Side-chain changes at a nanobody interface with protein-L-isoaspartate O-methyltransferase

The starting design is a 118-residue nanobody that sits across helices, strands and loops of its target, protein-L-isoaspartate O-methyltransferase from Epsilonproteobacteria. Every structure described here, like every gain, loss or tie in binding, is computed rather than measured.

Target sequence: MSKILADKIADYVELGPREYKAFCEIDRKYFVPAGFERKAYDITPLPLADDSTISSPLTIAKMTSYLELDDVDSVLEIGCGSGYQAAILSKIVRRVFTIDRICRLVEVAKERFKKLGLYNINVKCDDGRFGWRAYAPFDRILLSAYIEDMEKELLSQVKDDGFILAPVKVGNEQVITRFYKDGRKEMLEACEFVPVKKGVVK

Starting binder sequence: QVQLQESGGGLVQPGGSLRLSCIASGRGLSFYAMGWFRQVPGKERTFVSGIEVVTRKTYYVNSVKGRFTISRDRAKNTVYLQMNSLKPEDTAVYYCAAKRGRFDDPYWGQGTQVTVSS

Folding the sequences together gives this model.
Amino acid sequence: MSKILADKIADYVELGPREYKAFCEIDRKYFVPAGFERKAYDITPLPLADDSTISSPLTIAKMTSYLELDDVDSVLEIGCGSGYQAAILSKIVRRVFTIDRICRLVEVAKERFKKLGLYNINVKCDDGRFGWRAYAPFDRILLSAYIEDMEKELLSQVKDDGFILAPVKVGNEQVITRFYKDGRKEMLEACEFVPVKKGVVK
Amino acid sequence: QVQLQESGGGLVQPGGSLRLSCIASGRGLSFYAMGWFRQVPGKERTFVSGIEVVTRKTYYVNSVKGRFTISRDRAKNTVYLQMNSLKPEDTAVYYCAAKRGRFDDPYWGQGTQVTVSS
Repeated sequence: MSKILADKIADYVELGPREYKAFCEIDRKYFVPAGFERKAYDITPLPLADDSTISSPLTIAKMTSYLELDDVDSVLEIGCGSGYQAAILSKIVRRVFTIDRICRLVEVAKERFKKLGLYNINVKCDDGRFGWRAYAPFDRILLSAYIEDMEKELLSQVKDDGFILAPVKVGNEQVITRFYKDGRKEMLEACEFVPVKKGVVK
Repeated sequence: QVQLQESGGGLVQPGGSLRLSCIASGRGLSFYAMGWFRQVPGKERTFVSGIEVVTRKTYYVNSVKGRFTISRDRAKNTVYLQMNSLKPEDTAVYYCAAKRGRFDDPYWGQGTQVTVSS
């Protein structure tokens, strides 16, 4: 079933061998809400609690590709959500760190990672705008929600030759963008994400 | 640093074919787009064909549509231009281009000469 989804993704997104293998090995069925199991292998977004969504598999594949994960050791994700993006990353890089402001989502994701034997994922409930200083610097930081302005604190936690990948709102549209420590940006394609929110929800 | 190296140019008769290759090397090879431009002496460099790397969408200037085909081999970091039914007006230096973001200035190769004459 995961291979069927990986093949559907490959019709739209150029996947490298490691990305394709990750989508084959991580079964999206274990990350969807109860009642949505039959839609787990569709290429559409699904609802999640607290006005959140599970990104479509196409979006996850594109973000994974834009991260440039060859020879990358560590990735910090802001917006753990269901845990699906983190699970895909766990099959590609040595260490995954993921944060969500909604603690109930973190508890569910932690149990999913344990059940699936994904021991290279570290997850916590916190305000993701402050990163995860204890394990910084990271090779890559990924935001799974859009921002209007990049936080200097997050940039301080990426390695000198790394970058942050984030949707940024530009006028009435959002654009997936790479942000570098020296202020350089590389704008990629248009996208649709939920906004980054402040604080913690316990 | 990105380096682009073209090959496959040469002299060919009208109606003939050539296949250009462009190999990318260095760091930061996850481009948004790659493509081909051409330049006739005394004129500006003009767009010929392009490919969006992740989505695989392709683009062609009208004068080459149906005759030229752009393709990419991800494993070899190589983009190709198959040029069929060549005409004398296709004579130019052909340059490979690659850019990391939609609005970034491209990296350029050094060019390869294509000459179409009897």

Residues are numbered sequentially along each chain, without an antibody scheme. The binder's first hypervariable loop, CDR1, reaches target Glu68, Asp161 and Leu188. CDR2 lies against target Glu14, Lys62 and Tyr66, with the binder's framework Arg74 alongside, while CDR3 follows the target strand from Glu186 to Leu188. Each design is built on the best one so far, the baseline, and compared with it.

The first swap, R100S, replaces a CDR3 arginine that forms salt bridges with target Glu68 and Glu186 and a hydrogen bond with Tyr180, close to the target's own Arg178 and Arg184. Computationally, this design binds less favorably than the baseline. Serine keeps only a contact with Glu186, presumably because a short, neutral side chain cannot link the two carboxylates.

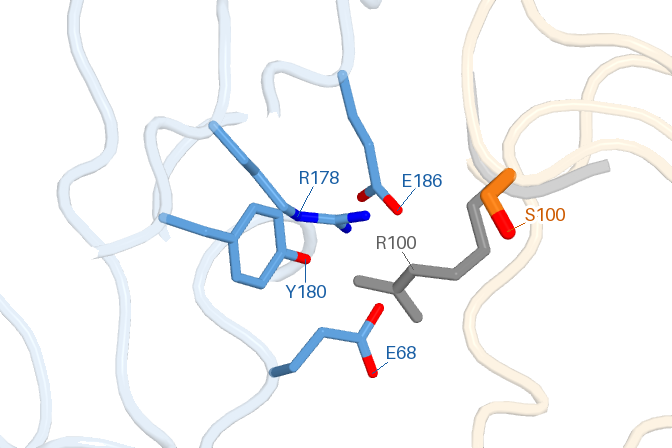
R100S is shown with the old side chain in gray, the new one in orange, and target Glu68, Arg178, Tyr180 and Glu186 in blue. In every panel, a dashed line is a polar contact in that particular model; the discussion ignores those that don't recur across predictions.

In CDR1, Y32R exchanges a ring resting on target Leu188 for a flexible, charged chain. Versus the baseline, this variant is probably a much weaker binder. It cannot be placed reliably on the target; one plausible reason is that a charged group makes a poor neighbor for leucine.

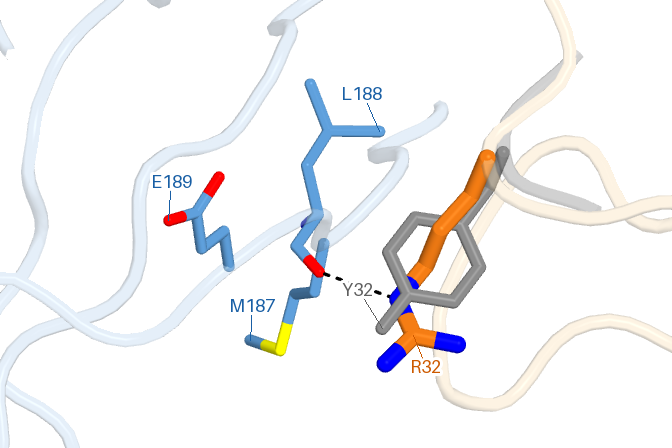
Y32R appears beside target Met187, Leu188 and Glu189.

D104E lengthens an acidic CDR3 residue lying near the similarly charged target Glu186. With this swap, the binder likely ranks alongside the baseline. The glutamate leans against Glu186 but remains negative, which may explain why the contact brings no advantage. Aspartate stays.

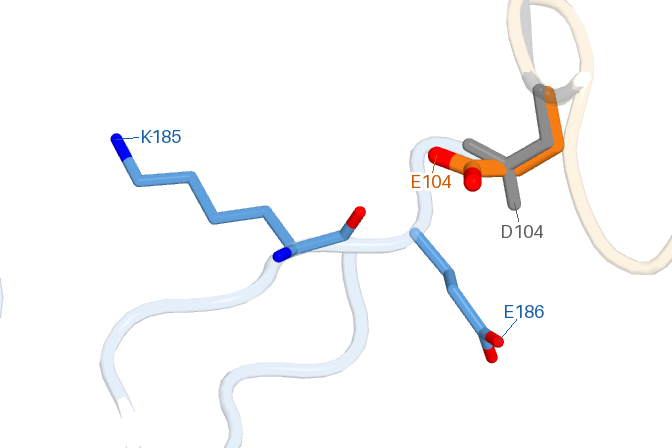
D104E is drawn with target Lys185 and Glu186.

R27Q neutralizes a CDR1 arginine that pairs with target Asp161. Predicted affinity stays about level, and the baseline is unchanged. Glutamine finds no lasting partner on the target, suggesting that the salt bridge contributes little, as is common when water competes for both charges.

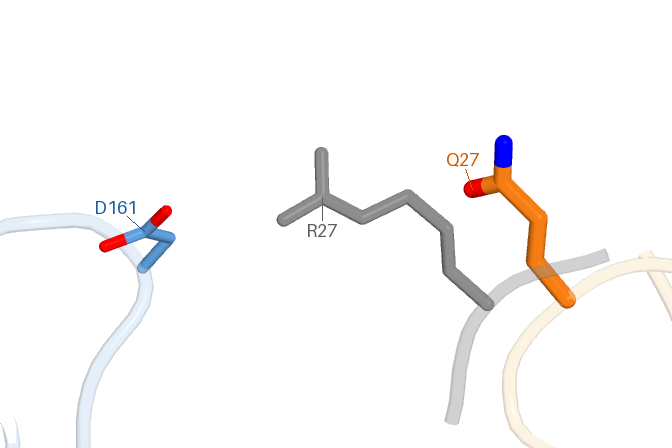
R27Q is shown with target Asp161.

In CDR2, V54L enlarges a valine that nestles against target Lys62 and Tyr66 and shares a backbone hydrogen bond with Glu14. The computed binding compares favorably with the baseline, and the swap is carried forward. Leucine preserves these contacts and also reaches target Ser65, so its extra carbon probably fills space that valine leaves open against the helix.

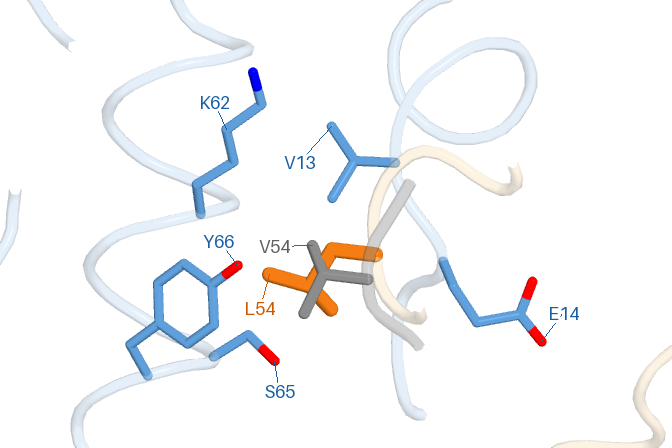
V54L sits among target Glu14, Lys62, Ser65 and Tyr66.

The next design combines L54E, at that same helix contact, with R56E, which replaces an arginine that pairs with target Glu14 and hydrogen-bonds to the Ala10 backbone. It is probably a far weaker binder than the baseline. No dependable binding geometry emerges. Burying a charge at position 54 and facing Glu14 with another acid could both be costly, but their effects cannot be separated.

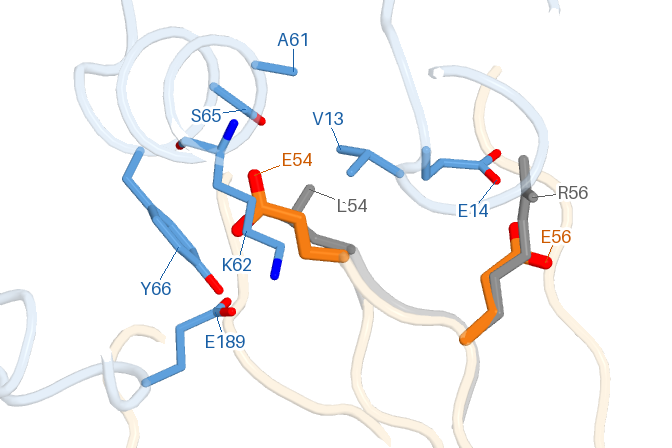
L54E and R56E are overlaid on the earlier pose, near target Glu14, Lys62, Ser65 and Tyr66.

Another pair, L54F and F103M, puts a ring in place of the leucine touching target Lys62, Ser65 and Tyr66, and removes the CDR3 ring lying on target Met187. This binder likely ranks far below the baseline. Its placement is uncertain. Phenylalanine may crowd the helix, or methionine may cover Met187 less well, and neither swap is tested alone.

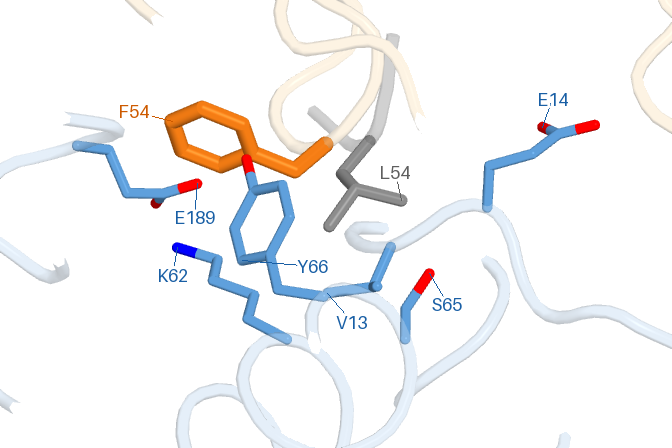
L54F is overlaid on the earlier pose, beside target Glu14, Lys62, Ser65 and Tyr66.

R100K keeps the positive charge of the binder arginine that joins target Glu68, Glu186 and Tyr180. Predicted affinity falls sharply relative to the baseline. The modelled complex is too uncertain for its contacts to be read, but charge alone seems insufficient. Arginine's flat guanidinium group can spread hydrogen bonds over a wider span than lysine's single amino group.

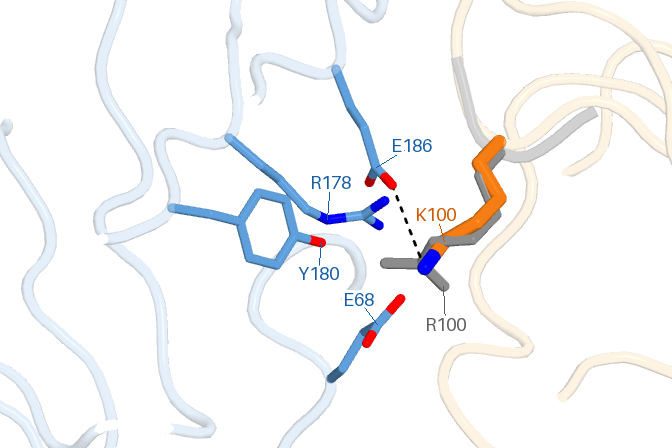
R100K appears among target Glu68, Arg178, Tyr180 and Glu186.

Y32V shrinks the CDR1 tyrosine, which in this baseline touches both Leu188 and Glu189 of the target. Computationally, the design binds less well than the baseline. Valine retains Leu188 but loses Glu189. Binder Ser30 gains a hydrogen bond to target Arg178, and binder Arg102 a salt bridge to target Glu173, yet these apparently do not make up for the broad aromatic surface.

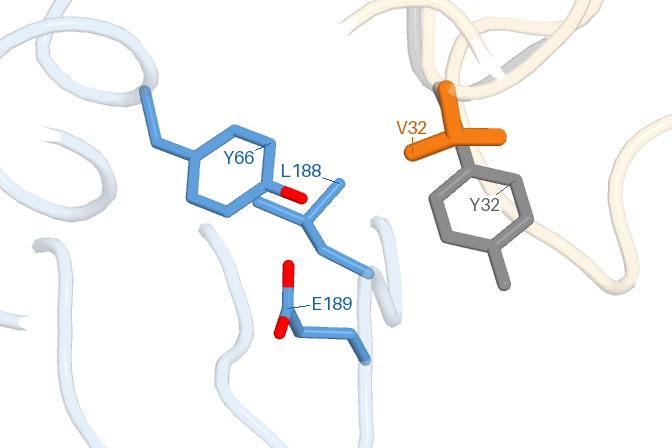
Y32V is drawn beside target Tyr66, Leu188 and Glu189.

T55V trades a hydroxyl for a methyl group on a CDR2 residue that only grazes target Tyr12, Lys62 and Glu189. Versus the baseline, this variant is probably the stronger binder, and Val55 joins Leu54 in subsequent designs. Valine makes the same faint contacts, so they do not explain the gain.

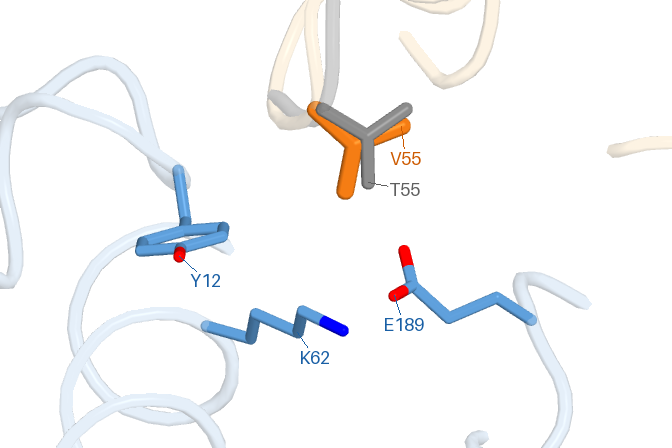
T55V lies near target Tyr12, Lys62 and Glu189.

R56I replaces the neighboring binder arginine, which now lies along target Glu14 and hydrogen-bonds to the backbone of Ala10 and Asp11. With isoleucine there, the binder likely ranks below the baseline. The Glu14 contact survives, but a hydrocarbon side chain offers nothing to backbone carbonyls, and the missing hydrogen bonds probably account for the decline.

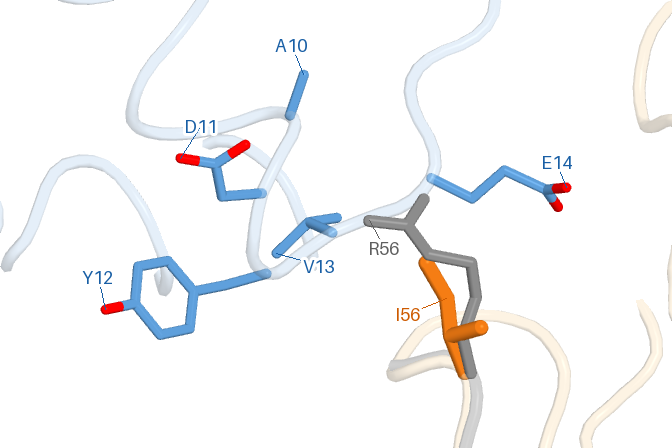
R56I is shown along target Ala10 through Glu14.

R27Q returns together with V55P. Binder Arg27 now pairs with target Asp71, while binder Val55 skims target Tyr12, Lys62 and Glu189. Expected affinity falls steeply from the baseline, and the binder has no well-defined position. Proline, which restricts the backbone, may distort CDR2. The earlier neutral result for R27Q points toward that reading, although it comes from a baseline in which Arg27 has a different partner.

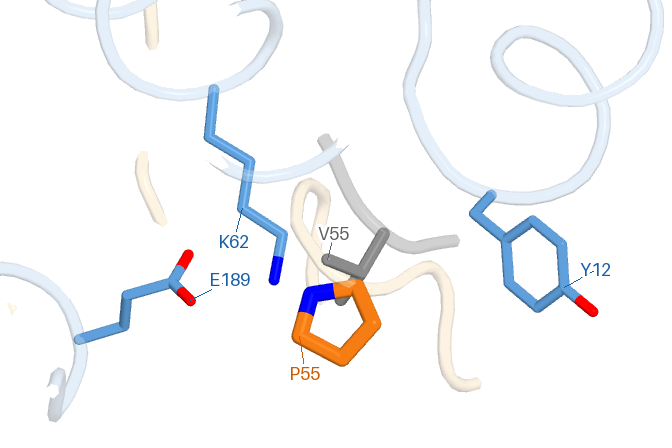
V55P appears with target Tyr12, Lys62 and Glu189.

V55M and R100K together alter the lightly engaged CDR2 valine and the CDR3 arginine held by target Glu68, Glu186 and Tyr180. Computed binding compares unfavorably with the baseline. Methionine settles against target Lys62, and the new lysine keeps both salt bridges but lacks the Tyr180 hydrogen bond. At target Glu14, binder Arg72 gains a contact as binder Arg74 loses a backbone hydrogen bond. Given its earlier result alone, R100K is the likelier cause, though methionine's share is unknown.

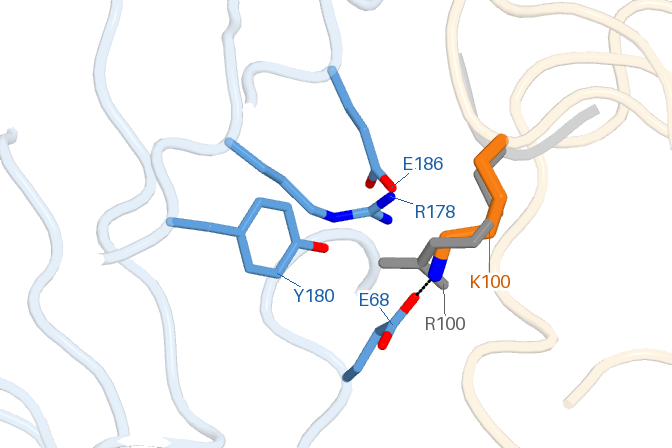
R100K is drawn with target Glu68, Arg178, Tyr180 and Glu186.

R102W introduces a bulky indole where a CDR3 arginine pairs backbone to backbone with target Met187 and also hydrogen-bonds to the Leu188 backbone. The variant is probably much weaker than the baseline as a binder. No trustworthy arrangement is found. Tryptophan may be unable to reproduce the bond to Leu188, or its bulk may push the loop off the strand.

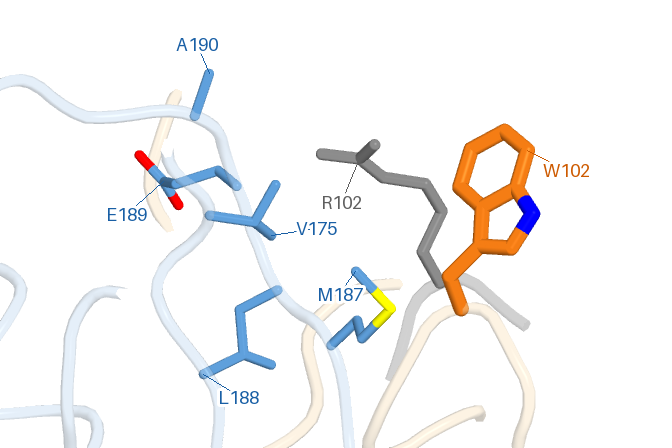
R102W is overlaid on the earlier pose, near target Val175, Met187, Leu188 and Ala190.

D104S removes the binder's negative charge next to target Glu186. This design likely ranks level with the baseline and is not adopted. Serine only brushes Glu186, binder Arg100 gains a backbone hydrogen bond with target Arg178, and the same shift of binder Arg72 and Arg74 occurs at target Glu14. Any repulsion from the aspartate therefore seems minor.

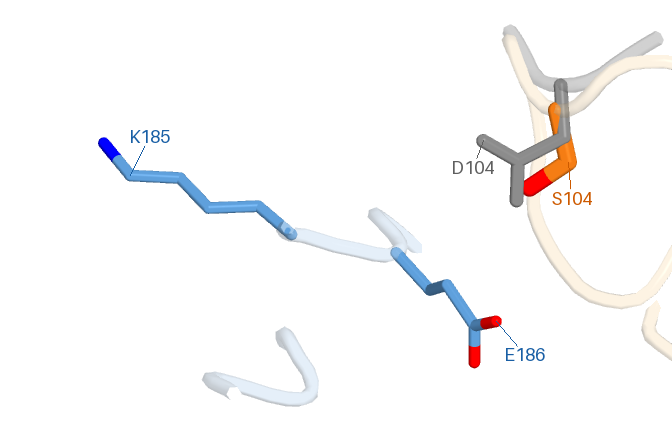
D104S sits beside target Lys185 and Glu186.

G28R and S30I change CDR1 together. The glycine scarcely meets target Glu68, whereas the serine rests on it, hydrogen-bonds to the target's Ser65 backbone, and makes backbone hydrogen bonds with Glu68 and Arg178. Predicted affinity rises, and both swaps enter the baseline. Binder Arg28 lies against target Asp70 and forms a salt bridge with Asp71. Binder Ile30 gives up the Ser65 bond, keeps the other contacts and adds target Tyr66. The framework shift at target Glu14 recurs. Charge pairing with the acidic loop and nonpolar contact with the ring may both help, but neither can be credited alone.

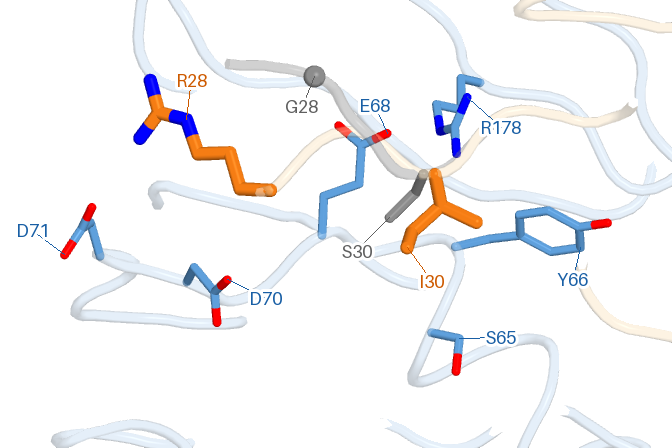
G28R and S30I appear with target Ser65, Tyr66, Glu68, Asp70, Asp71 and Arg178.

L54Y places a phenol where the binder's leucine meets target Lys62, Ser65 and Tyr66. Computationally, this design binds far less favorably than the baseline. Tyrosine keeps the backbone bond to target Glu14, still touches Ser65 and Tyr66, and adds hydrogen bonds to Glu68 and Arg178. However, it leaves Lys62, binder Arg28 no longer rests on target Asp70, and binder Arg56 loses its bond to target Asp11. The ring is probably too large to fit without disturbing the surrounding interface.

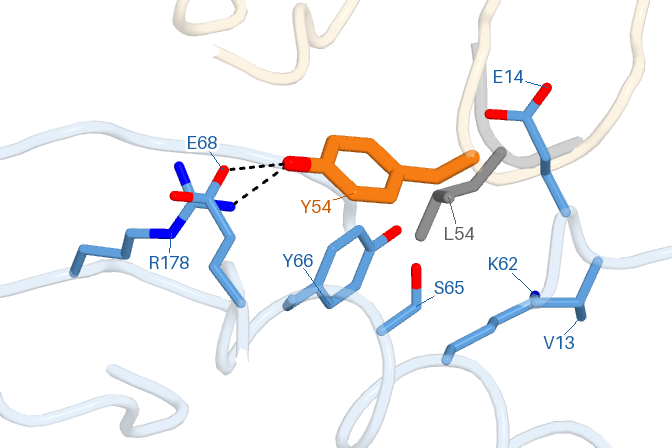
L54Y is shown among target Glu14, Lys62, Ser65, Tyr66, Glu68 and Arg178.

D104S is tried again on the updated baseline, where the aspartate still lies near target Glu186. The variant is probably about as good a binder, and the swap is left out. Serine again makes only glancing contact with Glu186, supporting the view that this side chain matters little.

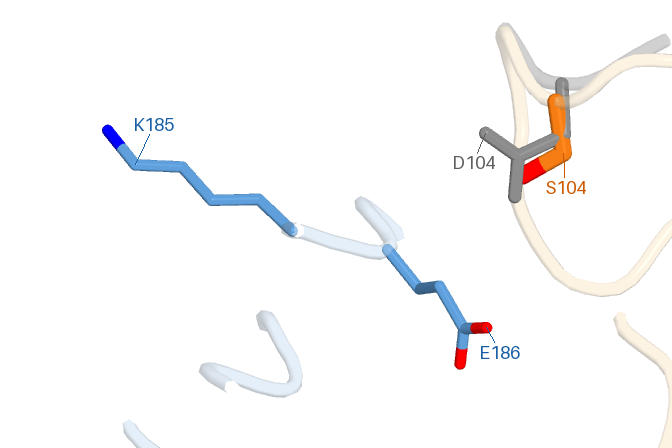
D104S is drawn next to target Lys185 and Glu186.

The best design overall carries G28R, S30I, V54L and T55V. It is predicted to bind far better than the starting design, and its interface is modelled with confidence.

Final binder sequence: QVQLQESGGGLVQPGGSLRLSCIASGRRLIFYAMGWFRQVPGKERTFVSGIEVLVRKTYYVNSVKGRFTISRDRAKNTVYLQMNSLKPEDTAVYYCAAKRGRFDDPYWGQGTQVTVSS

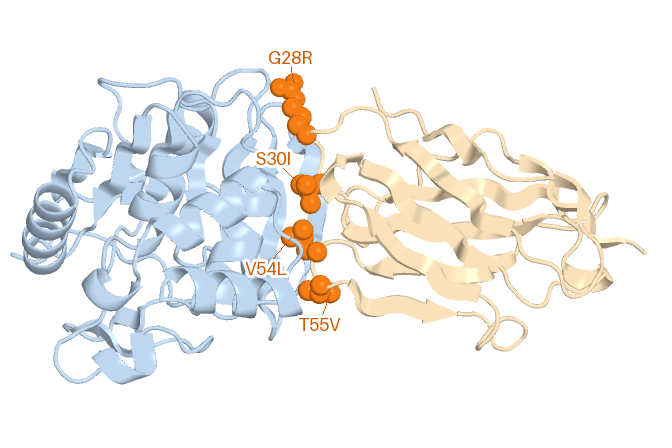
The whole final complex shows the target in pale blue, the binder in pale orange, and the side chains that differ from the start as orange spheres.

Against this target, the predictions favor arginines facing acidic side chains and backbone carbonyls, combined with nonpolar residues of well-matched size. Binder Arg100 links target Glu68, Tyr180 and Glu186, while binder Arg56 and Arg102 hold the target backbone near Ala10 and Leu188, respectively. Position 54 prefers leucine against the target helix, and position 32 prefers tyrosine over target Leu188 and Glu189. The binder's Arg28 and Ile30 are favored as a pair, and Val55 is favored for reasons the contacts leave open. Binder Phe103 on target Met187, and framework Arg72 and Arg74 around target Glu14, complete the modelled interface, though their individual worth is untested.

The predictions disfavor replacing the binder's arginines at 56, 100 or 102, even with lysine at 100, as well as tyrosine at 54 and valine or arginine at 32. Glutamate at 54 and 56, phenylalanine at 54 and proline at 55 also look unfavorable, on the evidence of paired swaps only. Positions 27 and 104 tolerate the single swaps tried, with no expected gain in binding.